# Reshaping a nanobody against the FGD3 PH domain

The starting design is a 126-residue nanobody (VHH) that sits across a strand and a neighbouring helix of its target, the PH domain of FYVE, RhoGEF and PH domain-containing protein 3 from Pongo abelii.

Target sequence: PSLLCGPLRLSESGETWSEVWAAIPMSDPQVLHLQGGSQDGWLPRTIPLPSCKLSVPDPEERLDSGHVWKLQWAKQSWYLSASSAELQQRWLETLSTAAR

Starting design: AVQLQASGGGFVQPGGSLRLSCAASGFTFSLYAMGWFRQAPGKEREFVSAILPFSGTTYYADSVKGRFTISRDNSKNTVYLQMNSLRAEDTATYYCARWIYLNGEDILPEEDVSVWGQGTQVTVSS

Backbone model:
């Protein structure tokens, strides 16, 4: 069972987006699991949230997908996009709590 | 355009009260940490208070704890600072601020402020 899970779009650059399945498991709610499509070797499958910085790009950053936020871990950054503003808020609220 | 507009400053006697307001536009206000800094003449700008999005957790500088209260109203895109029991040392220009990061106490330093409002002057004099 998951605290929150569902489809998101993922990009490292903000220009090329892939569909991923994202999950924060109830058994370990301090991690974010990402499972991509058929493109192997691309994405970390588990991100430790307490070490992350979470932000929302300003409109001037001209990203190709809406309802976006940025997740930074170590030297890596990912943009994540939800299909609606309501899902964006749910993900940001859950992530910001876990990333404390 | 992203804007923060602070208002509510003025002249007040020691022990008095003022309420500052900061109206935001051009971004989704409810997602951001918001707060206040102040700068007195000849001094460095210093943190006063912040309020996180979602949880609504508040932080205060030791010098203002118990006297100042920060709050936000997401329906009005506005953050407030209620300043009670004002002292001469509270005299400063007060600046509204929006932070870039959404999470954690450790990410509220001044260098992570992404948007500043114009100042509003608060003068406490006997």
């Amino acid at each position: 069972p998951s605290l929150l899970c569902g489809p998101l779009r993922l990009s490292e650059s903000g220009e090329t987006w892939s569909e991923v399945w994202a999950a924060i498991p109830m058994s370990d709610p301090q991690v974010l699991h990402l499972q991509g499509g058929s493109q192997d070797g691309w994405l970390p499958r588990t991100i430790p949230l307490p070490s992350c910085k979470l932000s929302v790009p300003d409109p001037e950053e001209r990203l190709d997908s809406g309802h976006v936020w940025k997740l930074q871990w170590a030297k890596q950054s990912w943009y994540l996009s939800a299909s609606s503003a309501e899902l964006q808020q749910r993900w940001l609220e859950t992530l910001s709590t876990a990333a404390r | 355009a992203v804007q923060l507009q602070a208002s509510g400053g003025g002249f007040v006697q020691p022990g008095g009260s003022l309420r500052l307001s900061c109206a935001a536009s051009g971004f989704t206000f409810s997602l951001y940490a918001m707060g206040w800094f102040r700068q007195a003449p000849g001094k460095e700008r210093e943190f006063v208070s912040a309020i996180l999005p979602f949880s609504g957790t508040t932080y205060y500088a030791d010098s203002v704890k118990g006297r100042f209260t920060i709050s936000r109203d997401n329906s009005k895109n506005t953050v407030y600072l209620q300043m009670n029991s004002l002292r001469a040392e509270d005299t400063a220009t007060y600046y509204c601020a929006r932070w870039i990061y959404l999470n954690g106490e450790d990410i509220l330093p001044e260098e992570d402020v992404s948007v500043w409002g114009q100042g509003t002057q608060v003068t406490v004099s006997s």

All structures and binding outcomes here are computed, and none has been checked by experiment. Numbering runs sequentially along each chain, without an antibody scheme.

CDR3 follows the target's strand. Its Tyr101 lies over target Lys53 and Ser55, while its Leu102 makes a main-chain hydrogen bond with target Leu54 and rests against that residue and Leu92 of the helix. Binder Asn103 hydrogen-bonds to the target backbone at Cys52, Leu54 and Ala99, and binder Arg98 forms a salt bridge with target Asp58.

From CDR1, Leu31 touches target Val56 and Leu92, and Tyr32 hydrogen-bonds to the Val56 backbone. From CDR2, Phe54 leans on target Leu92 and Glu93.

## Design 1: Y101V and N103V

Let's talk about Y101V and N103V, which put valines in place of the tyrosine over target Lys53 and Ser55 and the asparagine bonded to the target backbone. The pair is predicted to hurt binding, so the starting design remains the running best.

The variant cannot be placed reliably on the target. Valine has neither the ring's breadth nor the amide's hydrogen bonding, and either loss could be responsible.

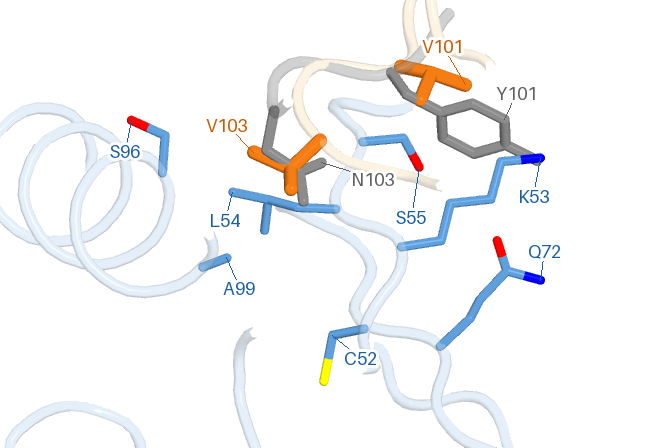
Y101V and N103V near target Cys52, Lys53, Leu54, Ser55 and Ala99, with old side chains gray, new ones orange and target residues blue. Here and below, any dashes link polar atoms that lie close in one sampled model; the text goes by what most predictions agree on, which may be fewer bonds.

## Design 2: F54H and N103E

Binder Phe54 touches target Leu92 and Glu93, and binder Asn103 reaches the backbone of target Cys52, Leu54 and Ala99. Introducing F54H and N103E is expected to lower binding sharply, and neither is kept.

No dependable pose emerges. Glutamate may be too long and too charged for the asparagine's site, while histidine offers the helix a less hydrophobic ring.

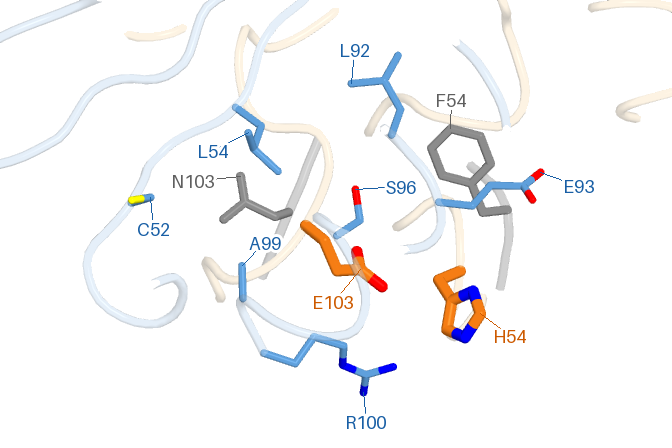
F54H and N103E near target Cys52, Leu54, Leu92, Glu93 and Ala99.

## Design 3: T57I and L102N

Thr57 in CDR2 only grazes target Arg100, whereas binder Leu102 nestles against target Leu54 and Leu92. The T57I and L102N variant's predicted engagement with the target fades greatly, and the running best stands.

Its position is too uncertain to read contacts from. I suspect the polar amide placed among leucines, though the CDR2 change may contribute.

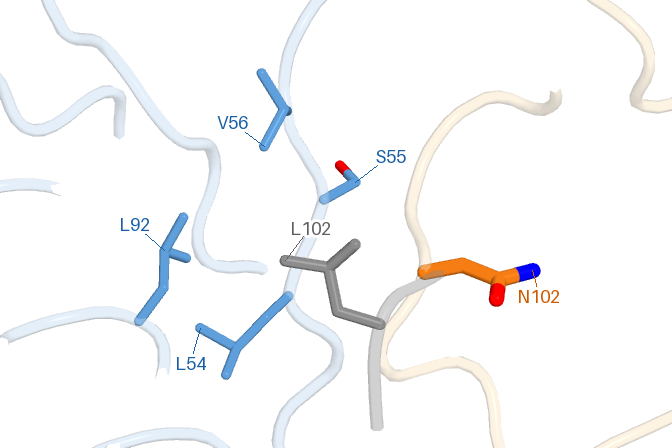
L102N beside target Leu54, Ser55, Val56 and Leu92.

## Design 4: Y101I and L102Y

Binder Tyr101 covers target Lys53 and Ser55, and its neighbour Leu102 bridges strand and helix. Following Y101I and L102Y, the modelled complex is far less stable, so both are dropped.

There is no trustworthy arrangement to inspect. Tyrosine may crowd the leucine's site, and branched isoleucine may cover the strand less well than a flat ring.

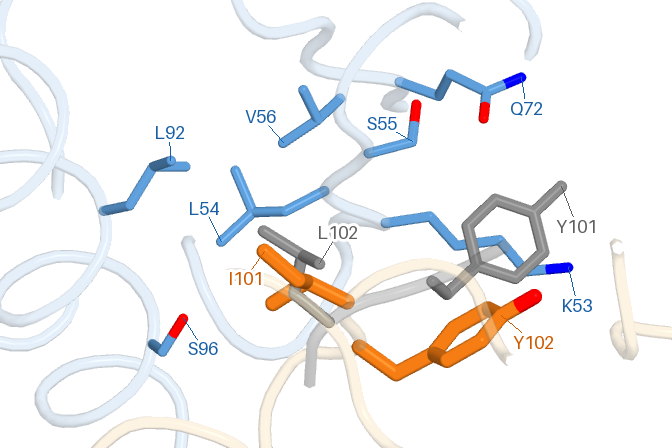
Y101I and L102Y with target Lys53, Leu54, Ser55, Val56 and Leu92.

## Design 5: I100T

Let's talk about I100T, at a CDR3 isoleucine that brushes target Leu54, Ser55 and Val56. It is predicted to help binding, and this design becomes the running best.

Threonine still skims target Leu54 and Ser55, so the contacts don't explain the gain. Perhaps a smaller, more polar residue with the same branching suits a position so lightly engaged.

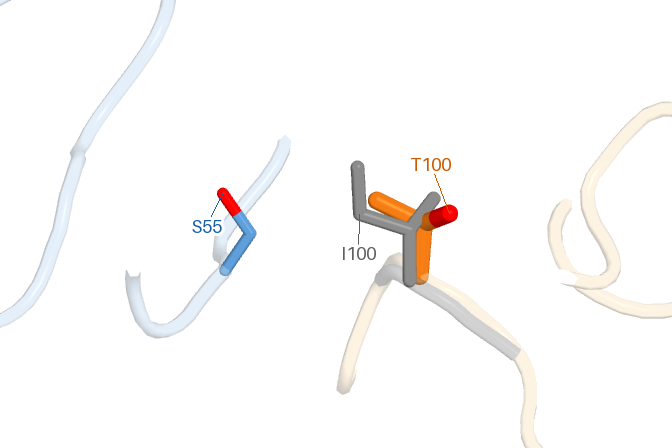
I100T beside target Ser55.

## Design 6: N103F

In the running best, binder Asn103 keeps its bonds to the target backbone and fits against target Leu54, Ser96 and Ala99. Introducing N103F is predicted to lower binding severely, and asparagine stays.

The nanobody no longer has a well-defined placement, and here the loss belongs to this position alone. A phenyl ring cannot replace the amide's hydrogen bonds and is probably too bulky as well.

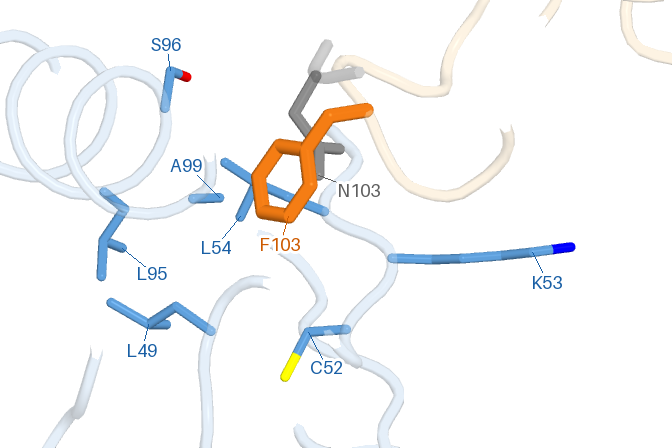
N103F among target Cys52, Leu54, Leu95, Ser96 and Ala99.

## Design 7: N103S and G104D

Next to the backbone-bonding Asn103, binder Gly104 makes glancing contact with target Arg100. The N103S and G104D variant's computed engagement falls steeply, and it is set aside.

Its contacts cannot be assigned with confidence. Serine may be too short to span the asparagine's partners, and aspartate may restrict a turn that glycine allows.

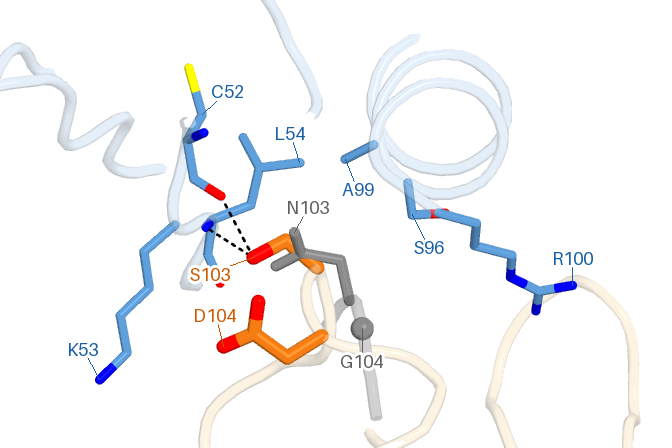
N103S and G104D near target Cys52, Leu54, Ala99 and Arg100.

## Design 8: T100V and N103D

Binder Thr100 lightly touches target Leu54 and Ser55, while binder Asn103 ties into the target backbone. Following T100V and N103D, the complex is predicted to be much less stable, and the running best is unchanged.

The pose is again unresolved. Aspartate has asparagine's shape but cannot donate hydrogen bonds to backbone carbonyls, a plausible cause, although losing the threonine hydroxyl could also matter.

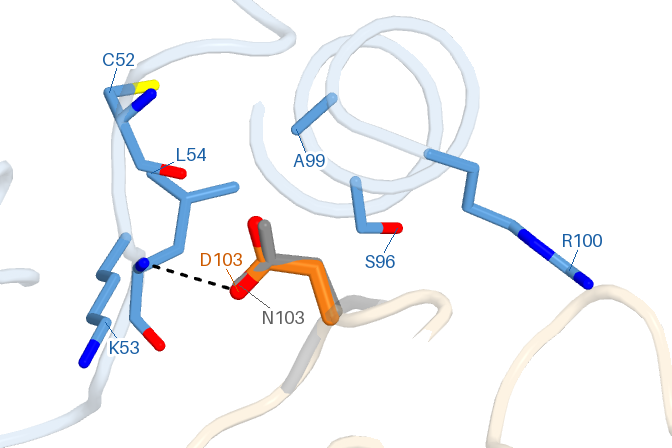
N103D beside target Cys52, Leu54, Ser96 and Ala99.

## Design 9: L102F

Let's talk about L102F, which enlarges the binder leucine now lying against target Leu54, Ser55, Val56 and Leu92. It badly hurts predicted binding, so leucine is retained.

No reliable binding geometry results. Since phenylalanine is also hydrophobic, I infer that size and shape matter here, which fits the earlier losses with tyrosine and asparagine if the site prefers a compact, nonpolar group.

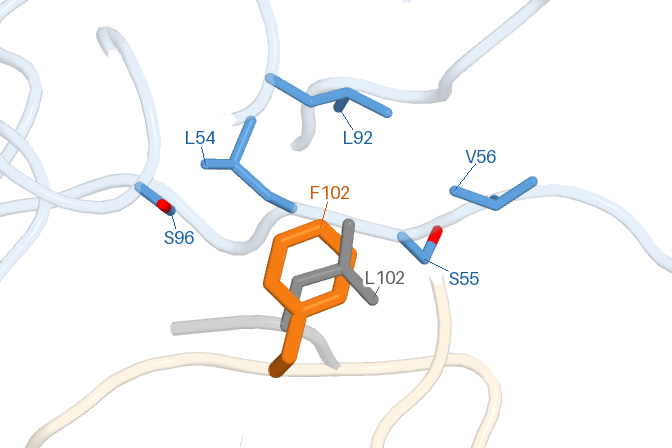
L102F with target Leu54, Ser55, Val56, Leu92 and Ser96.

## Design 10: A33R and I107S

Neither Ala33 in CDR1 nor Ile107 in CDR3 keeps any regular contact with the target. Introducing A33R and I107S is expected to raise binding, and both join I100T in the running best.

The new residues also stay off the target, and binder Phe54 loses its contact with target Ser96, so the interface offers no clear explanation. Either change might act through loop conformation.

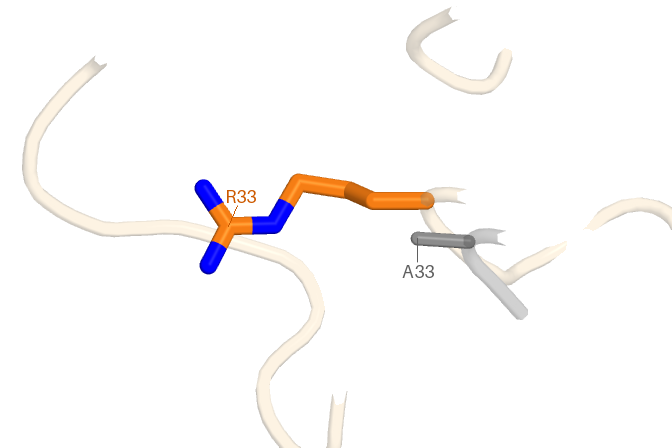
A33R, with no target residue near enough to draw.

## Design 11: T28R

Thr28 in CDR1 has no lasting contact with the target. The T28R variant's predicted engagement remains about steady, and the change is not carried forward.

The arginine does hydrogen-bond to target Gln88 and Gln89 on the helix. Such bonds may only just repay the cost of displacing water and ordering a long side chain.

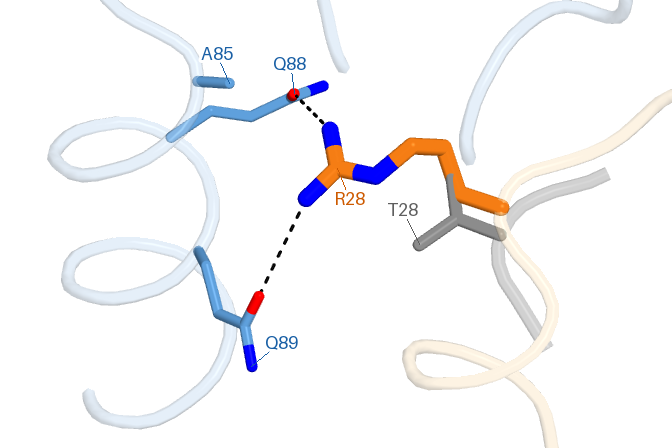
T28R near target Ala85, Gln88 and Gln89.

## Design 12: F54L and N103D

Binder Phe54 now rests on target Glu93, and binder Asn103 bonds to the backbone of target Cys52 and Leu54. Following F54L and N103D, the modelled complex is far less stable, and neither is adopted.

The new leucine touches target Leu92 and Glu93. Binder Leu31 gains contact with target Val56, and binder Tyr32 a hydrogen bond to target Asp58. The aspartate, however, loses the backbone bonds and keeps only a contact with target Ala99. That likely outweighs the gains, consistent with every other Asn103 replacement, though F54L cannot be excluded.

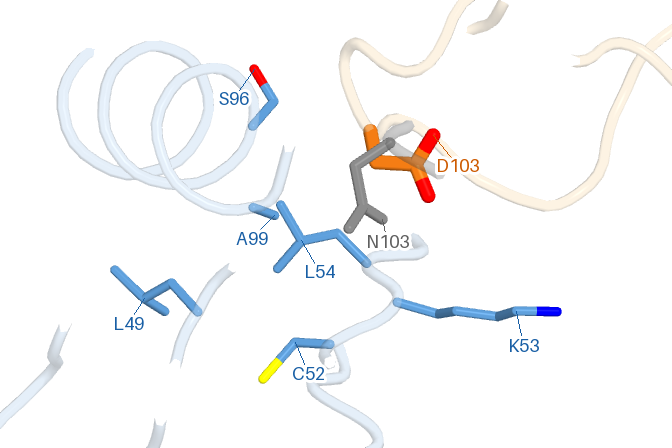
N103D among target Leu49, Cys52, Leu54, Ser96 and Ala99.

## Design 13: L31G

Let's talk about L31G, which removes the CDR1 side chain touching target Leu92. It is predicted to hurt binding, and the running best keeps its leucine.

Glycine makes no sustained contact, although binder Phe54 regains target Ser96. Lost hydrophobic cover is the likely cost, perhaps along with a floppier loop.

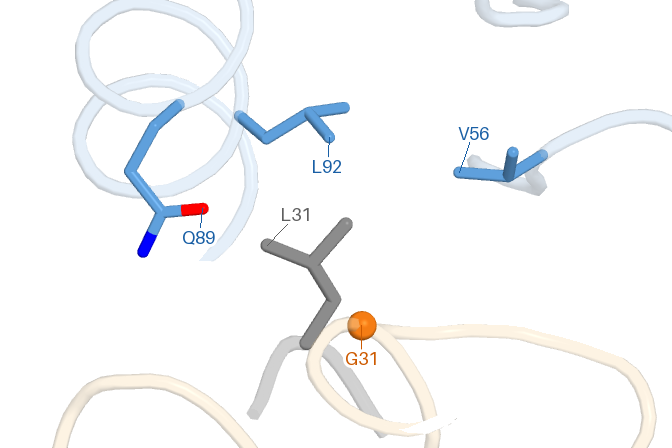
L31G near target Val56, Gln89 and Leu92.

## Design 14: L52R and D112E

Leu52 in CDR2 and Asp112 in CDR3 both lack a consistent partner on the target. Following L52R and D112E, the complex is predicted to be more stable, and both enter the running best.

The arginine finds no steady partner either, and the glutamate just reaches target Lys53. Elsewhere, binder Leu31 and Tyr32 settle against target Val56, and binder Phe54 against target Gln89. The gain may reflect better-seated loops or a weak attraction to the lysine, but the two changes cannot be separated.

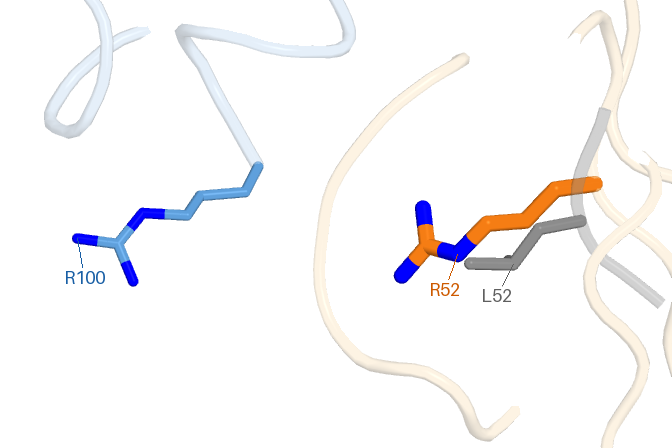
L52R with target Arg100.

## Design 15: G26Y and G104W

Gly26 in CDR1 brushes target Pro59, and binder Gly104 now shares a main-chain hydrogen bond with target Arg100. The G26Y and G104W variant's computed engagement fades, so both glycines stay.

Tyrosine still only skims target Pro59. Tryptophan loses the main-chain bond and makes slight contact with target Lys53 and Arg100. Glycine may permit the backbone shape that bond needs, though it is never changed alone.

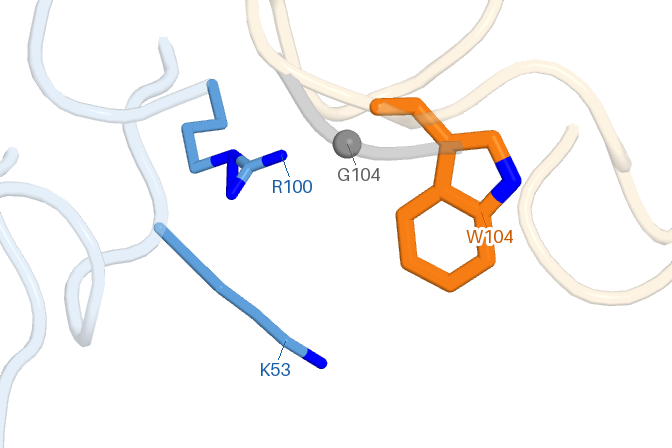
G104W beside target Lys53 and Arg100.

## Design 16: Y101W

Binder Tyr101 still lies across target Lys53 and Ser55. Introducing Y101W is expected to lower binding, and tyrosine is kept.

Tryptophan holds those contacts and adds target Leu54 and Gln72, while binder Phe54 trades target Gln89 for Ser96. The wider contact doesn't explain a loss, but the larger ring may nudge the nanobody out of its preferred seat. Since the valine and isoleucine designs also lost ground, tyrosine may be about the size this spot accepts.

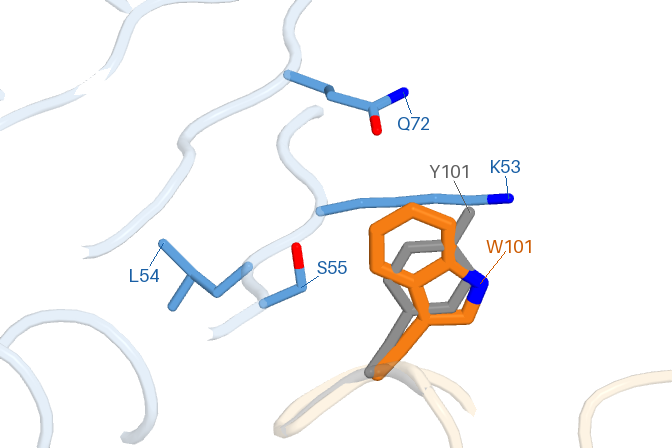
Y101W with target Lys53, Leu54, Ser55 and Gln72.

## The final design: A33R, L52R, I100T, I107S and D112E

The overall best is design 14: AVQLQASGGGFVQPGGSLRLSCAASGFTFSLYRMGWFRQAPGKEREFVSAIRPFSGTTYYADSVKGRFTISRDNSKNTVYLQMNSLRAEDTATYYCARWTYLNGEDSLPEEEVSVWGQGTQVTVSS

It is predicted to bind far better than the start, with moderate confidence in the modelled interface. The original main contacts persist, and additions include framework Val2 against target Asp58 and the bond from binder Gly104 to target Arg100. Every retained change lies at the fringe of the interface or outside it.

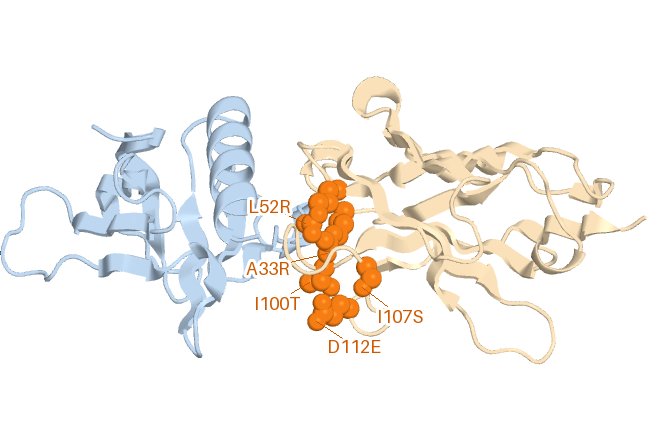
The whole final complex, with the target pale blue, the binder pale orange and side chains that differ from the start as orange spheres.

## What this target wants

The predictions favor a binder that hydrogen-bonds to the target's backbone around Cys52 and Leu54 while covering its hydrophobic Leu54, Val56 and Leu92. CDR3 carries that job, with a tyrosine-sized ring at 101, a compact aliphatic leucine at 102, asparagine's neutral amide at 103 and probably glycine at 104. Hydrophobic bulk at binder position 31 supports it. Binder Tyr32, Phe54 and the Arg98 salt bridge complete the interface, though their individual worth is untested.

The predictions argue against replacing binder Asn103, putting a ring at 102, enlarging 101 or stripping the side chain from 31, and extra contacts alone promise nothing. They favor leaving that core intact and tuning its surroundings, here with threonine at binder position 100 and polar or charged residues elsewhere in the loops.